Engineer: The binder covers a mostly helical surface, edged by loops, on a tetratricopeptide TPR_2 repeat protein from Pseudanabaena sp. ABRG5-3.

The target, possibly a single domain of that protein, is: MYFYLNPQPSYALPQQSPTLISSLDAAALYARGVQKQRKGDFKGAIADYTASIRLNPKNADAYFNRGFVNRIRELGGNL

The starting antibody Fv is: VH: QVQLVQSGSELKKPGASVKVSCKASEYTLNDEFMNWVKQAPGQGFEWMGWIFPHKGMPTYAQGFTGRFVFSLDTSVSTAYLQISSLKAEDTATYYCANSDFPIPRYWGQGTTVTVSS VL: DVVMTQTPPSLPVNPGEPASISCRSSQSLVHRYGNARVHWYLQKPGQSPQLLIYKVSNRFSGVPDRFSGSGSGTDFTLKISWVEAEDVGVYFCSQDMKLPPTFGGGTKLEIK

Computed backbone of the complex, before any changes:
């Protein structure tokens, strides 16, 4: 699946170095996911953790936090 | 640097209720989860669950989904554990512990609840 | 639930000697991209628990470097290079990699 097959160019971000942007965006997405989790926005947190993992697949805490929040959502607050 | 100060120990009869408070002295509860942990006499620790600060939504471990209620009052930075219909098996020291998900870092001093006839 | 089994339950040690405490999990706690989530706490007499080591080997702020942690899979160890009188108390391992978080039964460290 190619990006341009589902293009959204009207709100594309400015081009920057892919490696540097990926690292910065991944860390920012992870941090935003943590803030959403703390506020009880579990759907938003999972989305941010997933996007962070896509850009940096080696952040162990992002995988853990996402799995944990998913599990809490499935259980409805009960284990 | 966070200090968690719990309410004093309590002696209760079976069937009564107790409400344990846990006040964060230098930190708002809005930023971190509050865990509750039970330590029965001569026993290890048992995780009871947590409550996260936004919306006051609790998660309970199995075995703590009935008579146990976690709550928050963020205006006074205080978490609460309420136990209703107290039984002898509820005799324990109860700890609050904050965590930046999910590692508990700072613990309250504990509140001993003794349930006896 | 993951059962955390600590050994020994009691550990008398002379001051200045090393100490070693073992924690074994009933399930493998393997993490692809990092250390397992196994932590160590000390509860000194009359005090609340304090975090010593998190994620197997990371010392928490203010913890002396004579404390160290290691392990993987099902076997985890806390070591004290030399024991001081202030180290007496009950040591607990814990895991929060799998829900619910669970704790070891504790190891009481005593001065001989």
């Amino acid at each position: 699946m190619y990006f341009y097959l589902n293009p959204q160019p009207s709100y594309a971000l400015p081009q920057q170095s892919p490696t540097l942007i990926s690292s910065l965006d991944a860390a920012a997405l992870y941090a935003r996911g943590v803030q959403k989790q703390r506020k009880g926005d579990f759907k938003g947190a999972i989305a941010d953790y997933t996007a962070s993992i896509r850009l940096n697949p080696k952040n162990a805490d992002a995988y853990f936090n996402r799995g944990f929040v998913n599990r809490i959502r499935e259980l409805g607050g009960n284990l | 640097q966070v200090q968690l100060v719990q309410s004093g120990s309590e002696l209760k009869k079976p069937g009564a209720s107790v409400k344990v408070s846990c006040k964060a002295s230098e930190y708002t509860l809005n930023d971190e989860f509050m865990n509750w942990v039970k330590q029965a006499p001569g026993q290890g620790f048992e995780w009871m669950g947590w409550i996260f600060p936004h919306k006051g939504m609790p998660t309970y471990a199995q075995g703590f989904t009935g008579r146990f209620v976690f709550s928050l009052d963020t205006s006074v930075s205080t978490a609460y554990l309420q136990i209703s219909s107290l039984k002898a098996e509820d005799t324990a020291t109860y700890y609050c512990a904050n965590s930046d998900f999910p590692i508990p870092r700072y613990w309250g001093q504990g509140t001993t609840v003794t349930v006896s006839s | 639930d993951v059962v955390m089994t600590q050994t020994p339950p009691s550990l008398p040690v002379n001051p200045g000697e090393p100490a070693s405490i073992s924690c074994r999990s009933s399930q493998s706690l393997v993490h692809r991209y990092g250390n397992a989530r196994v932590h160590w706490y000390l509860q000194k007499p009359g005090q609340s628990p304090q975090l010593l080591i998190y994620k197997v080997s990371n010392r928490f702020s203010g913890v002396p470097d004579r404390f160290s942690g290691s392990g993987s899979g099902t076997d985890f160890t806390l070591k004290i290079s030399w024991v001081e009188a202030e180290d007496v108390g009950v040591y607990f391992c814990s895991q929060d990699m799998k829900l619910p978080p669970t704790f070891g039964g504790g190891t009481k460290l005593e001065i001989k």

How should I read the results?

Analyst: Every structure and binding outcome here is computed, with no measurement behind it. H: and L: mark the binder's heavy and light chains, and residues without a prefix belong to the target. Numbering is sequential along each chain. The starting design is the initial running best, and its placement on the target is uncertain.

Engineer: What does H:H54A do in CDR-H2?

Analyst: Predicted binding is essentially unchanged, so the starting design stays. The alanine rests against K39, but without a reliable earlier pose there is no telling what the histidine touches.

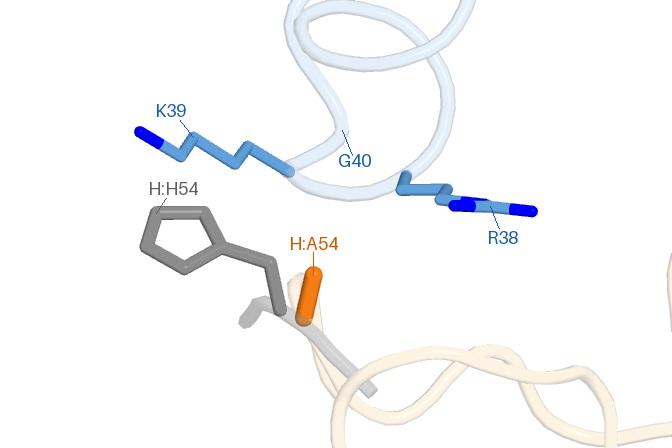
H:H54A is shown near R38, K39 and G40, with the old side chain gray, the new one orange and target residues blue. In every panel, a dashed line is a polar contact in that particular model; some don't hold up in repeat predictions, and the text doesn't count them.

Engineer: What about H:F33N in CDR-H1, H:F101Y in CDR-H3 and L:G34R in CDR-L1 together?

Analyst: Predicted binding is weaker, and they are dropped. All three add polarity, but neither design settles into a dependable pose, so contacts cannot explain the decline.

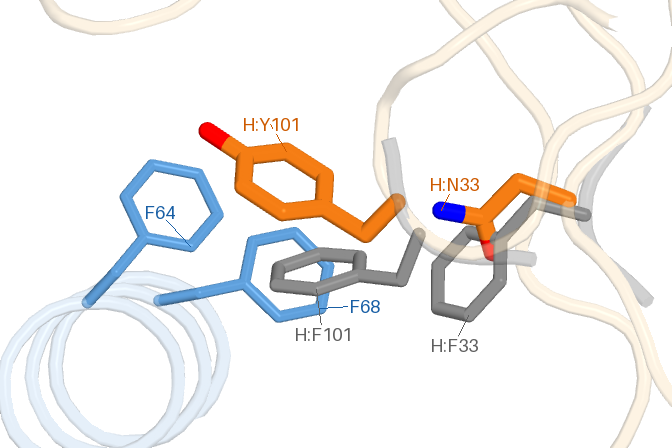
H:F101Y and H:F33N appear with F64 and F68, the old binder laid onto the new pose.

Engineer: And L:Y33H alone, in CDR-L1?

Analyst: It makes no real difference to predicted binding and is not kept. The ring becomes smaller and more polar, while the binder's position remains unresolved.

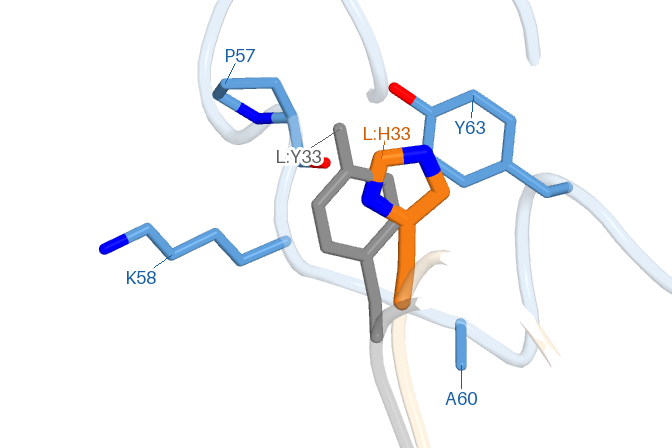
L:Y33H is drawn with P57, K58, A60 and Y63.

Engineer: How does a design with H:D31E, H:M57L and L:P100I fare?

Analyst: Predicted binding is stronger, and it becomes the running best. Contacts, previously uncertain, can now be read. H:E31 in CDR-H1 forms a salt bridge with R38, and L:I100 in CDR-L3 meets L79, while H:L57 in CDR-H2 has no consistent partner. Glutamate's extra reach and the pairing of two hydrophobic side chains are both plausible benefits, though neither is isolated.

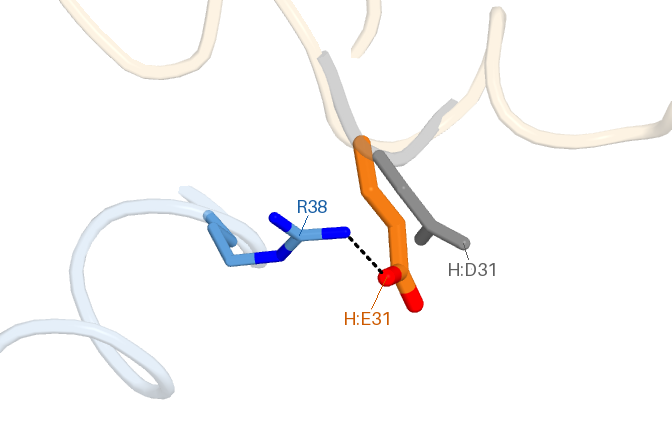
H:D31E appears with R38, the old binder laid onto the new pose.

Engineer: What happens with H:P104I in CDR-H3?

Analyst: This gives stronger predicted binding and is carried forward. Neither residue holds a contact with the target, so the interface offers no direct explanation. Removing proline's backbone constraint may let the loop sit differently.

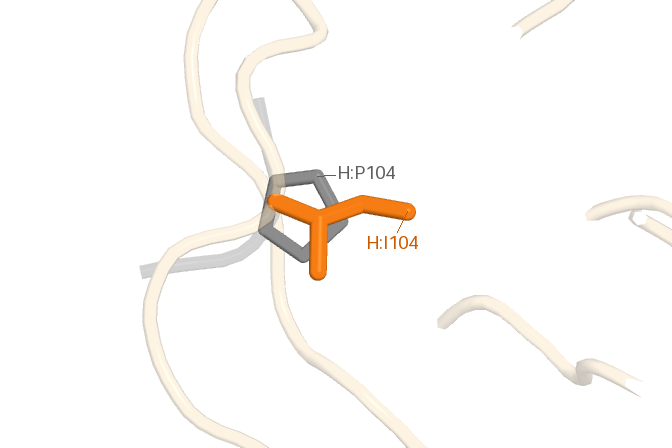
H:P104I is shown with no target residue close enough to draw.

Engineer: And L:R37K in CDR-L1?

Analyst: Predicted binding is far weaker, so the arginine stays. Both side chains lie against F64, and the lysine even adds a salt bridge with D61, so the contacts do not account for the loss. Arginine's flat guanidinium group may suit the aromatic ring better. Keeping the charge evidently does not make the two interchangeable.

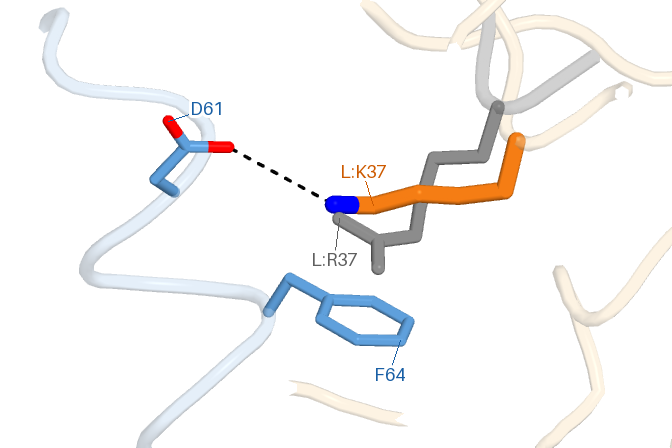
L:R37K is drawn with D61 and F64.

Engineer: What comes of combining H:F101S, L:Y33H and L:G34L?

Analyst: The result is stronger predicted binding and a new running best. H:F101 presses against V34, Q37 and N65, whereas the serine only grazes Q37, F64 and N65. L:H33 keeps the tyrosine's contact with Y63 but gives up K58 and A60. L:G34 merely brushes A60, while the leucine lies against Y63 and F64. Covering those aromatic rings with a hydrophobic side chain may help, but the credit belongs to the set.

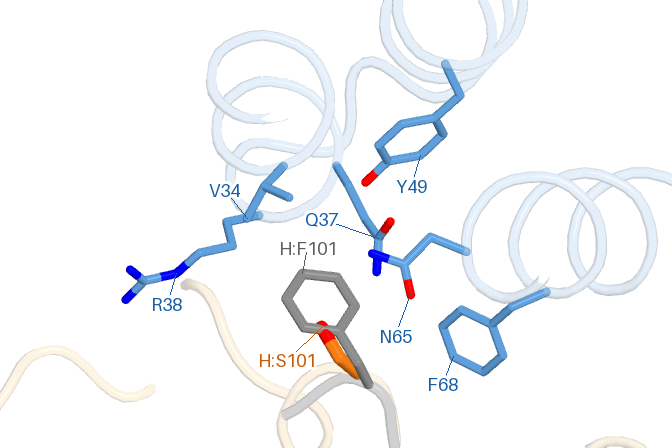
H:F101S is shown among V34, Q37, R38, Y49, N65 and F68.

Engineer: How about H:N30G, H:F33W and L:L34F, all in the CDR1 loops?

Analyst: Predicted binding holds level, and none is adopted. H:G30 loses a faint touch on R38. H:W33 keeps I72 but trades F68 for F42, and L:F34 adds A60 to Y63 and F64. Elsewhere, H:F52 gains K39 and H:K55 loses F42. The larger rings seem to redistribute contact without a net benefit.

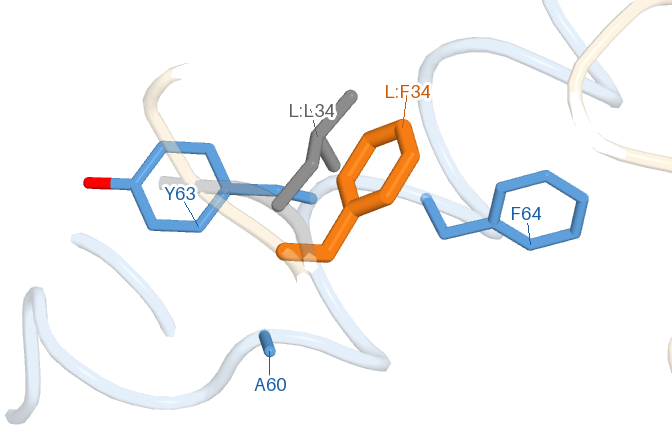
L:L34F is drawn with A60, Y63 and F64.

Engineer: What do H:N30T, H:H54A and H:P102G do together?

Analyst: They make predicted binding stronger, and all three are carried forward. H:T30 skims R38 just as the asparagine does. H:A54 has only light contact with K39 and G40, where the histidine sits snugly. In CDR-H3, H:P102 lies against F64 and F68, but the glycine just brushes F68. Meanwhile H:S101 gains a hydrogen bond to N65. A more flexible loop may let the serine reach its partner, though the mutations are not separated here.

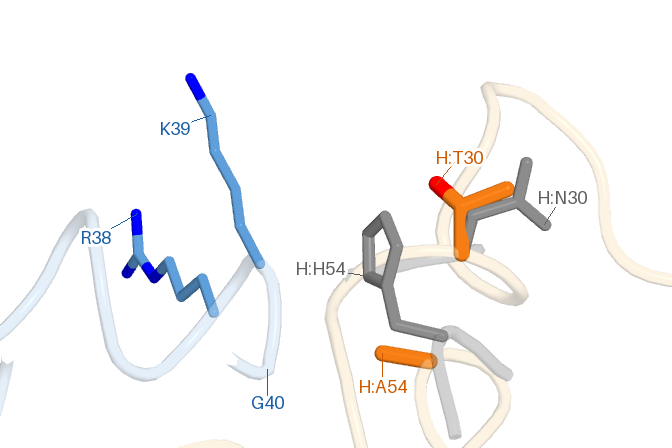
H:H54A and H:N30T appear with R38, K39 and G40.

Engineer: And H:L29F with H:E32Y, in CDR-H1?

Analyst: Predicted binding comes out stronger, making this the running best. Neither residue at H:29 engages the target. H:E32 has no lasting contact either, but the tyrosine settles against R38. Aromatic rings often pair well with arginine, which could explain the gain, although H:F29 might also help by supporting the loop.

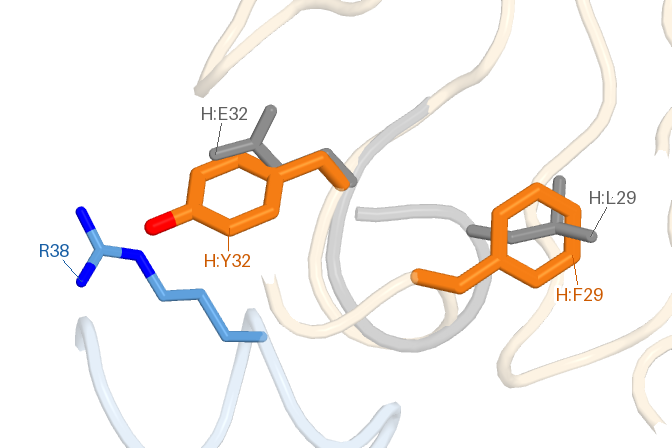
H:E32Y and H:L29F are shown with R38.

Engineer: What about H:A54H, L:H33Y and L:V56G?

Analyst: With these, predicted binding is weaker, and the running best stands. H:H54 fits more closely than alanine against K39 and G40 and hydrogen bonds to the K39 backbone. Either ring at L:33 meets Y63, and neither residue at L:56, in CDR-L2, engages the target. L:N35 loses its contact with A60, which may contribute, but no single cause is clear.

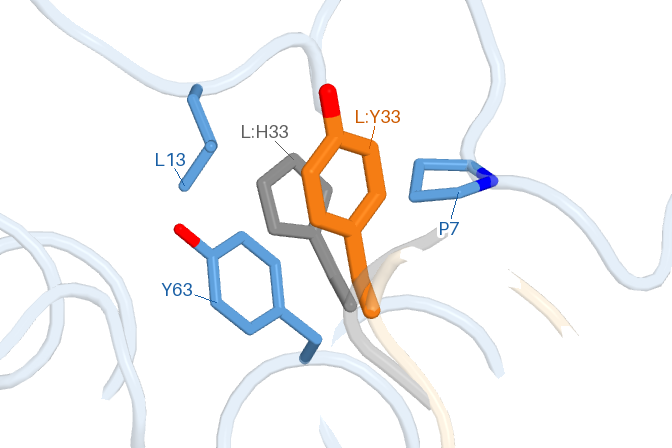
L:H33Y appears with P7, L13 and Y63, the old binder laid onto the new pose.

Engineer: How do H:P58S and H:T59A in CDR-H2 fare alongside L:K55I in CDR-L2?

Analyst: Predicted binding is about the same, so they are left out. H:S58 loses a slight touch on G77, and H:A59 gives up the threonine's contacts with G77, N78 and L79. L:I55 only grazes D61, where the lysine forms a salt bridge. H:W50 also loses F68, while L:L99 gains F64. Such losses with so little effect suggest that these contacts are individually dispensable or are somehow offset.

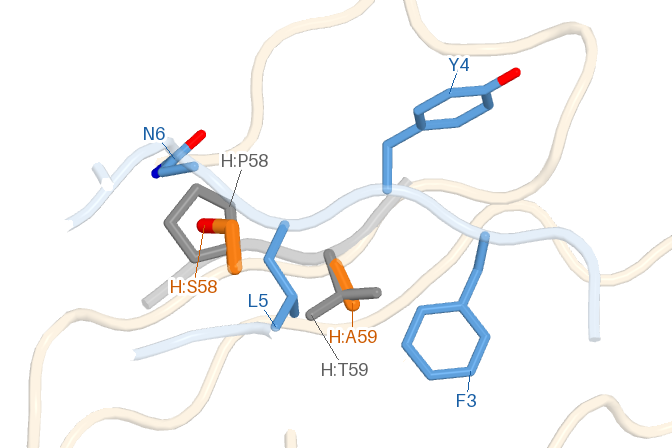
H:T59A and H:P58S appear with F3, Y4, L5 and N6, the old binder laid onto the new pose.

Engineer: And L:I100P with L:P101Y, in CDR-L3?

Analyst: There is little change in predicted binding, and the running best is retained. L:P100 loses the isoleucine's contact with L79. L:Y101 brushes F68, which the proline it replaces does not, and L:L99 loses F68. This cautions against crediting L:I100 alone for the earlier gain.

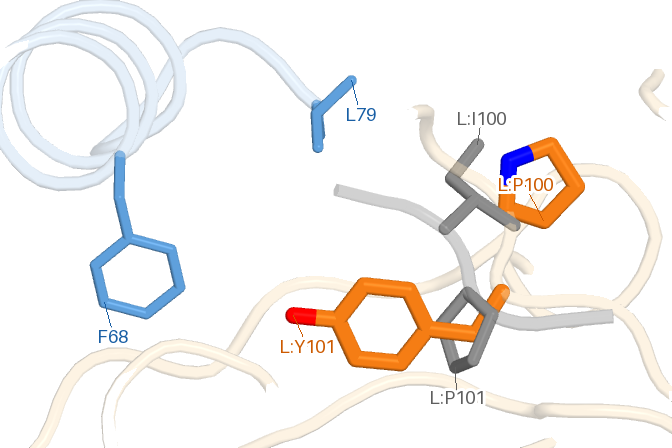
L:I100P and L:P101Y are drawn with F68 and L79.

Engineer: What does H:P58K do on its own?

Analyst: It leaves predicted binding much as it is and is not kept. The proline skims G77, and the lysine skims G76 and G77. H:L57 gains contact with F42 and H:T59 hydrogen bonds to the G77 backbone, while H:K55 loses its hydrogen bond to G40. These shifts may cancel, and the position appears tolerant.

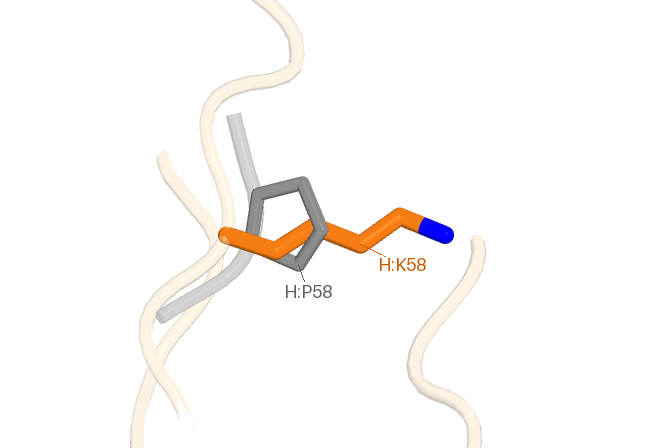
H:P58K is shown with no target residue near enough to draw.

Engineer: What about H:F52P in CDR-H2?

Analyst: Weaker predicted binding follows, so the phenylalanine stays. Its ring lies against R38, G40 and F42, and the proline holds none of them. H:Y32 also loses R38, and H:K55 loses both its packing and its hydrogen bond at G40. The ring probably anchors this area, though proline may distort the loop as well.

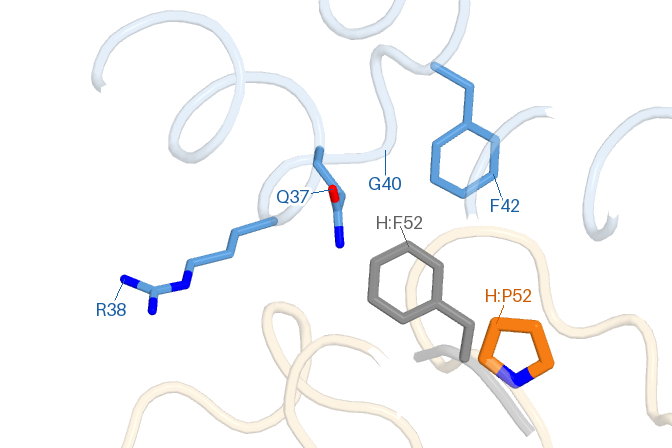
H:F52P is drawn with Q37, R38, G40 and F42.

Engineer: And H:E31Y, H:F33L and L:H33F?

Analyst: Predicted binding turns weaker, and the set is discarded. H:E31 lies along R38 and, in the running best, forms a salt bridge with K39. The tyrosine touches both but lacks the charge. H:L33 keeps F68 and I72, L:F33 keeps Y63, and L:L99 gains F64. The lost salt bridge is a likely cause, though it is not isolated.

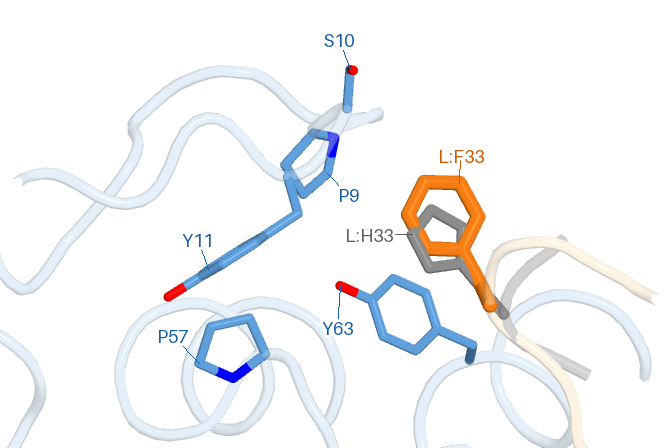
L:H33F is shown with P9, S10, Y11, P57 and Y63.

Engineer: Which design is best overall?

Analyst: The one completed by H:L29F and H:E32Y. It also carries H:N30T, H:D31E, H:H54A, H:M57L, H:F101S, H:P102G, H:P104I, L:Y33H, L:G34L and L:P100I. Its predicted binding is far stronger than the starting design's, and its interface is modelled with confidence.

Its sequence is: VH: QVQLVQSGSELKKPGASVKVSCKASEYTFTEYFMNWVKQAPGQGFEWMGWIFPAKGLPTYAQGFTGRFVFSLDTSVSTAYLQISSLKAEDTATYYCANSDSGIIRYWGQGTTVTVSS VL: DVVMTQTPPSLPVNPGEPASISCRSSQSLVHRHLNARVHWYLQKPGQSPQLLIYKVSNRFSGVPDRFSGSGSGTDFTLKISWVEAEDVGVYFCSQDMKLIPTFGGGTKLEIK

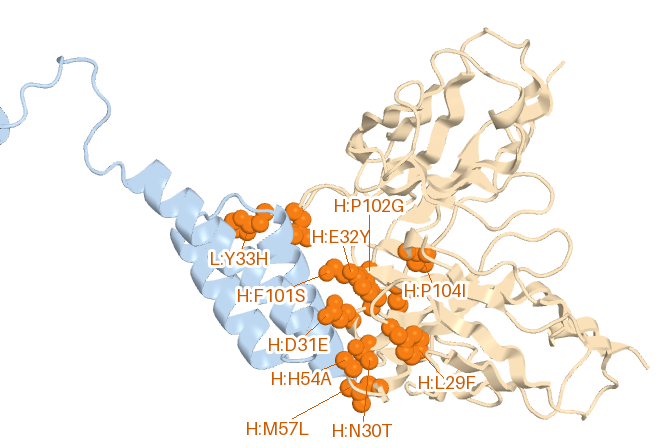
The whole final complex has the target in pale blue, the binder in pale orange and side chains that differ from the start as orange spheres.

Engineer: So what does this target want from a binder?

Analyst: Around R38 and K39, the predictions favor acidic and aromatic side chains. H:E31 and H:D100 supply salt bridges, H:Y32 and H:F52 flank R38, and H:K55 hydrogen bonds to the G40 backbone. The positive H:R105 also sits near R38, a possible repulsion that is untested.

Across Y63, F64, F68 and I72, they favor mostly hydrophobic cover from L:L34, L:L99, H:F33 and H:W50, with L:H33 beside Y63 and arginine at L:37 against F64. The small, polar H:S101 hydrogen bonds to Q37 and N65, in a loop without prolines at H:102 and H:104. Contacts with D61 and the G77 to L79 end appear more negotiable.

The predictions argue against lysine at L:37, proline at H:52 and, less certainly, losing the acid at H:31. They also give no reason to assume that a larger ring or an extra polar contact is an improvement.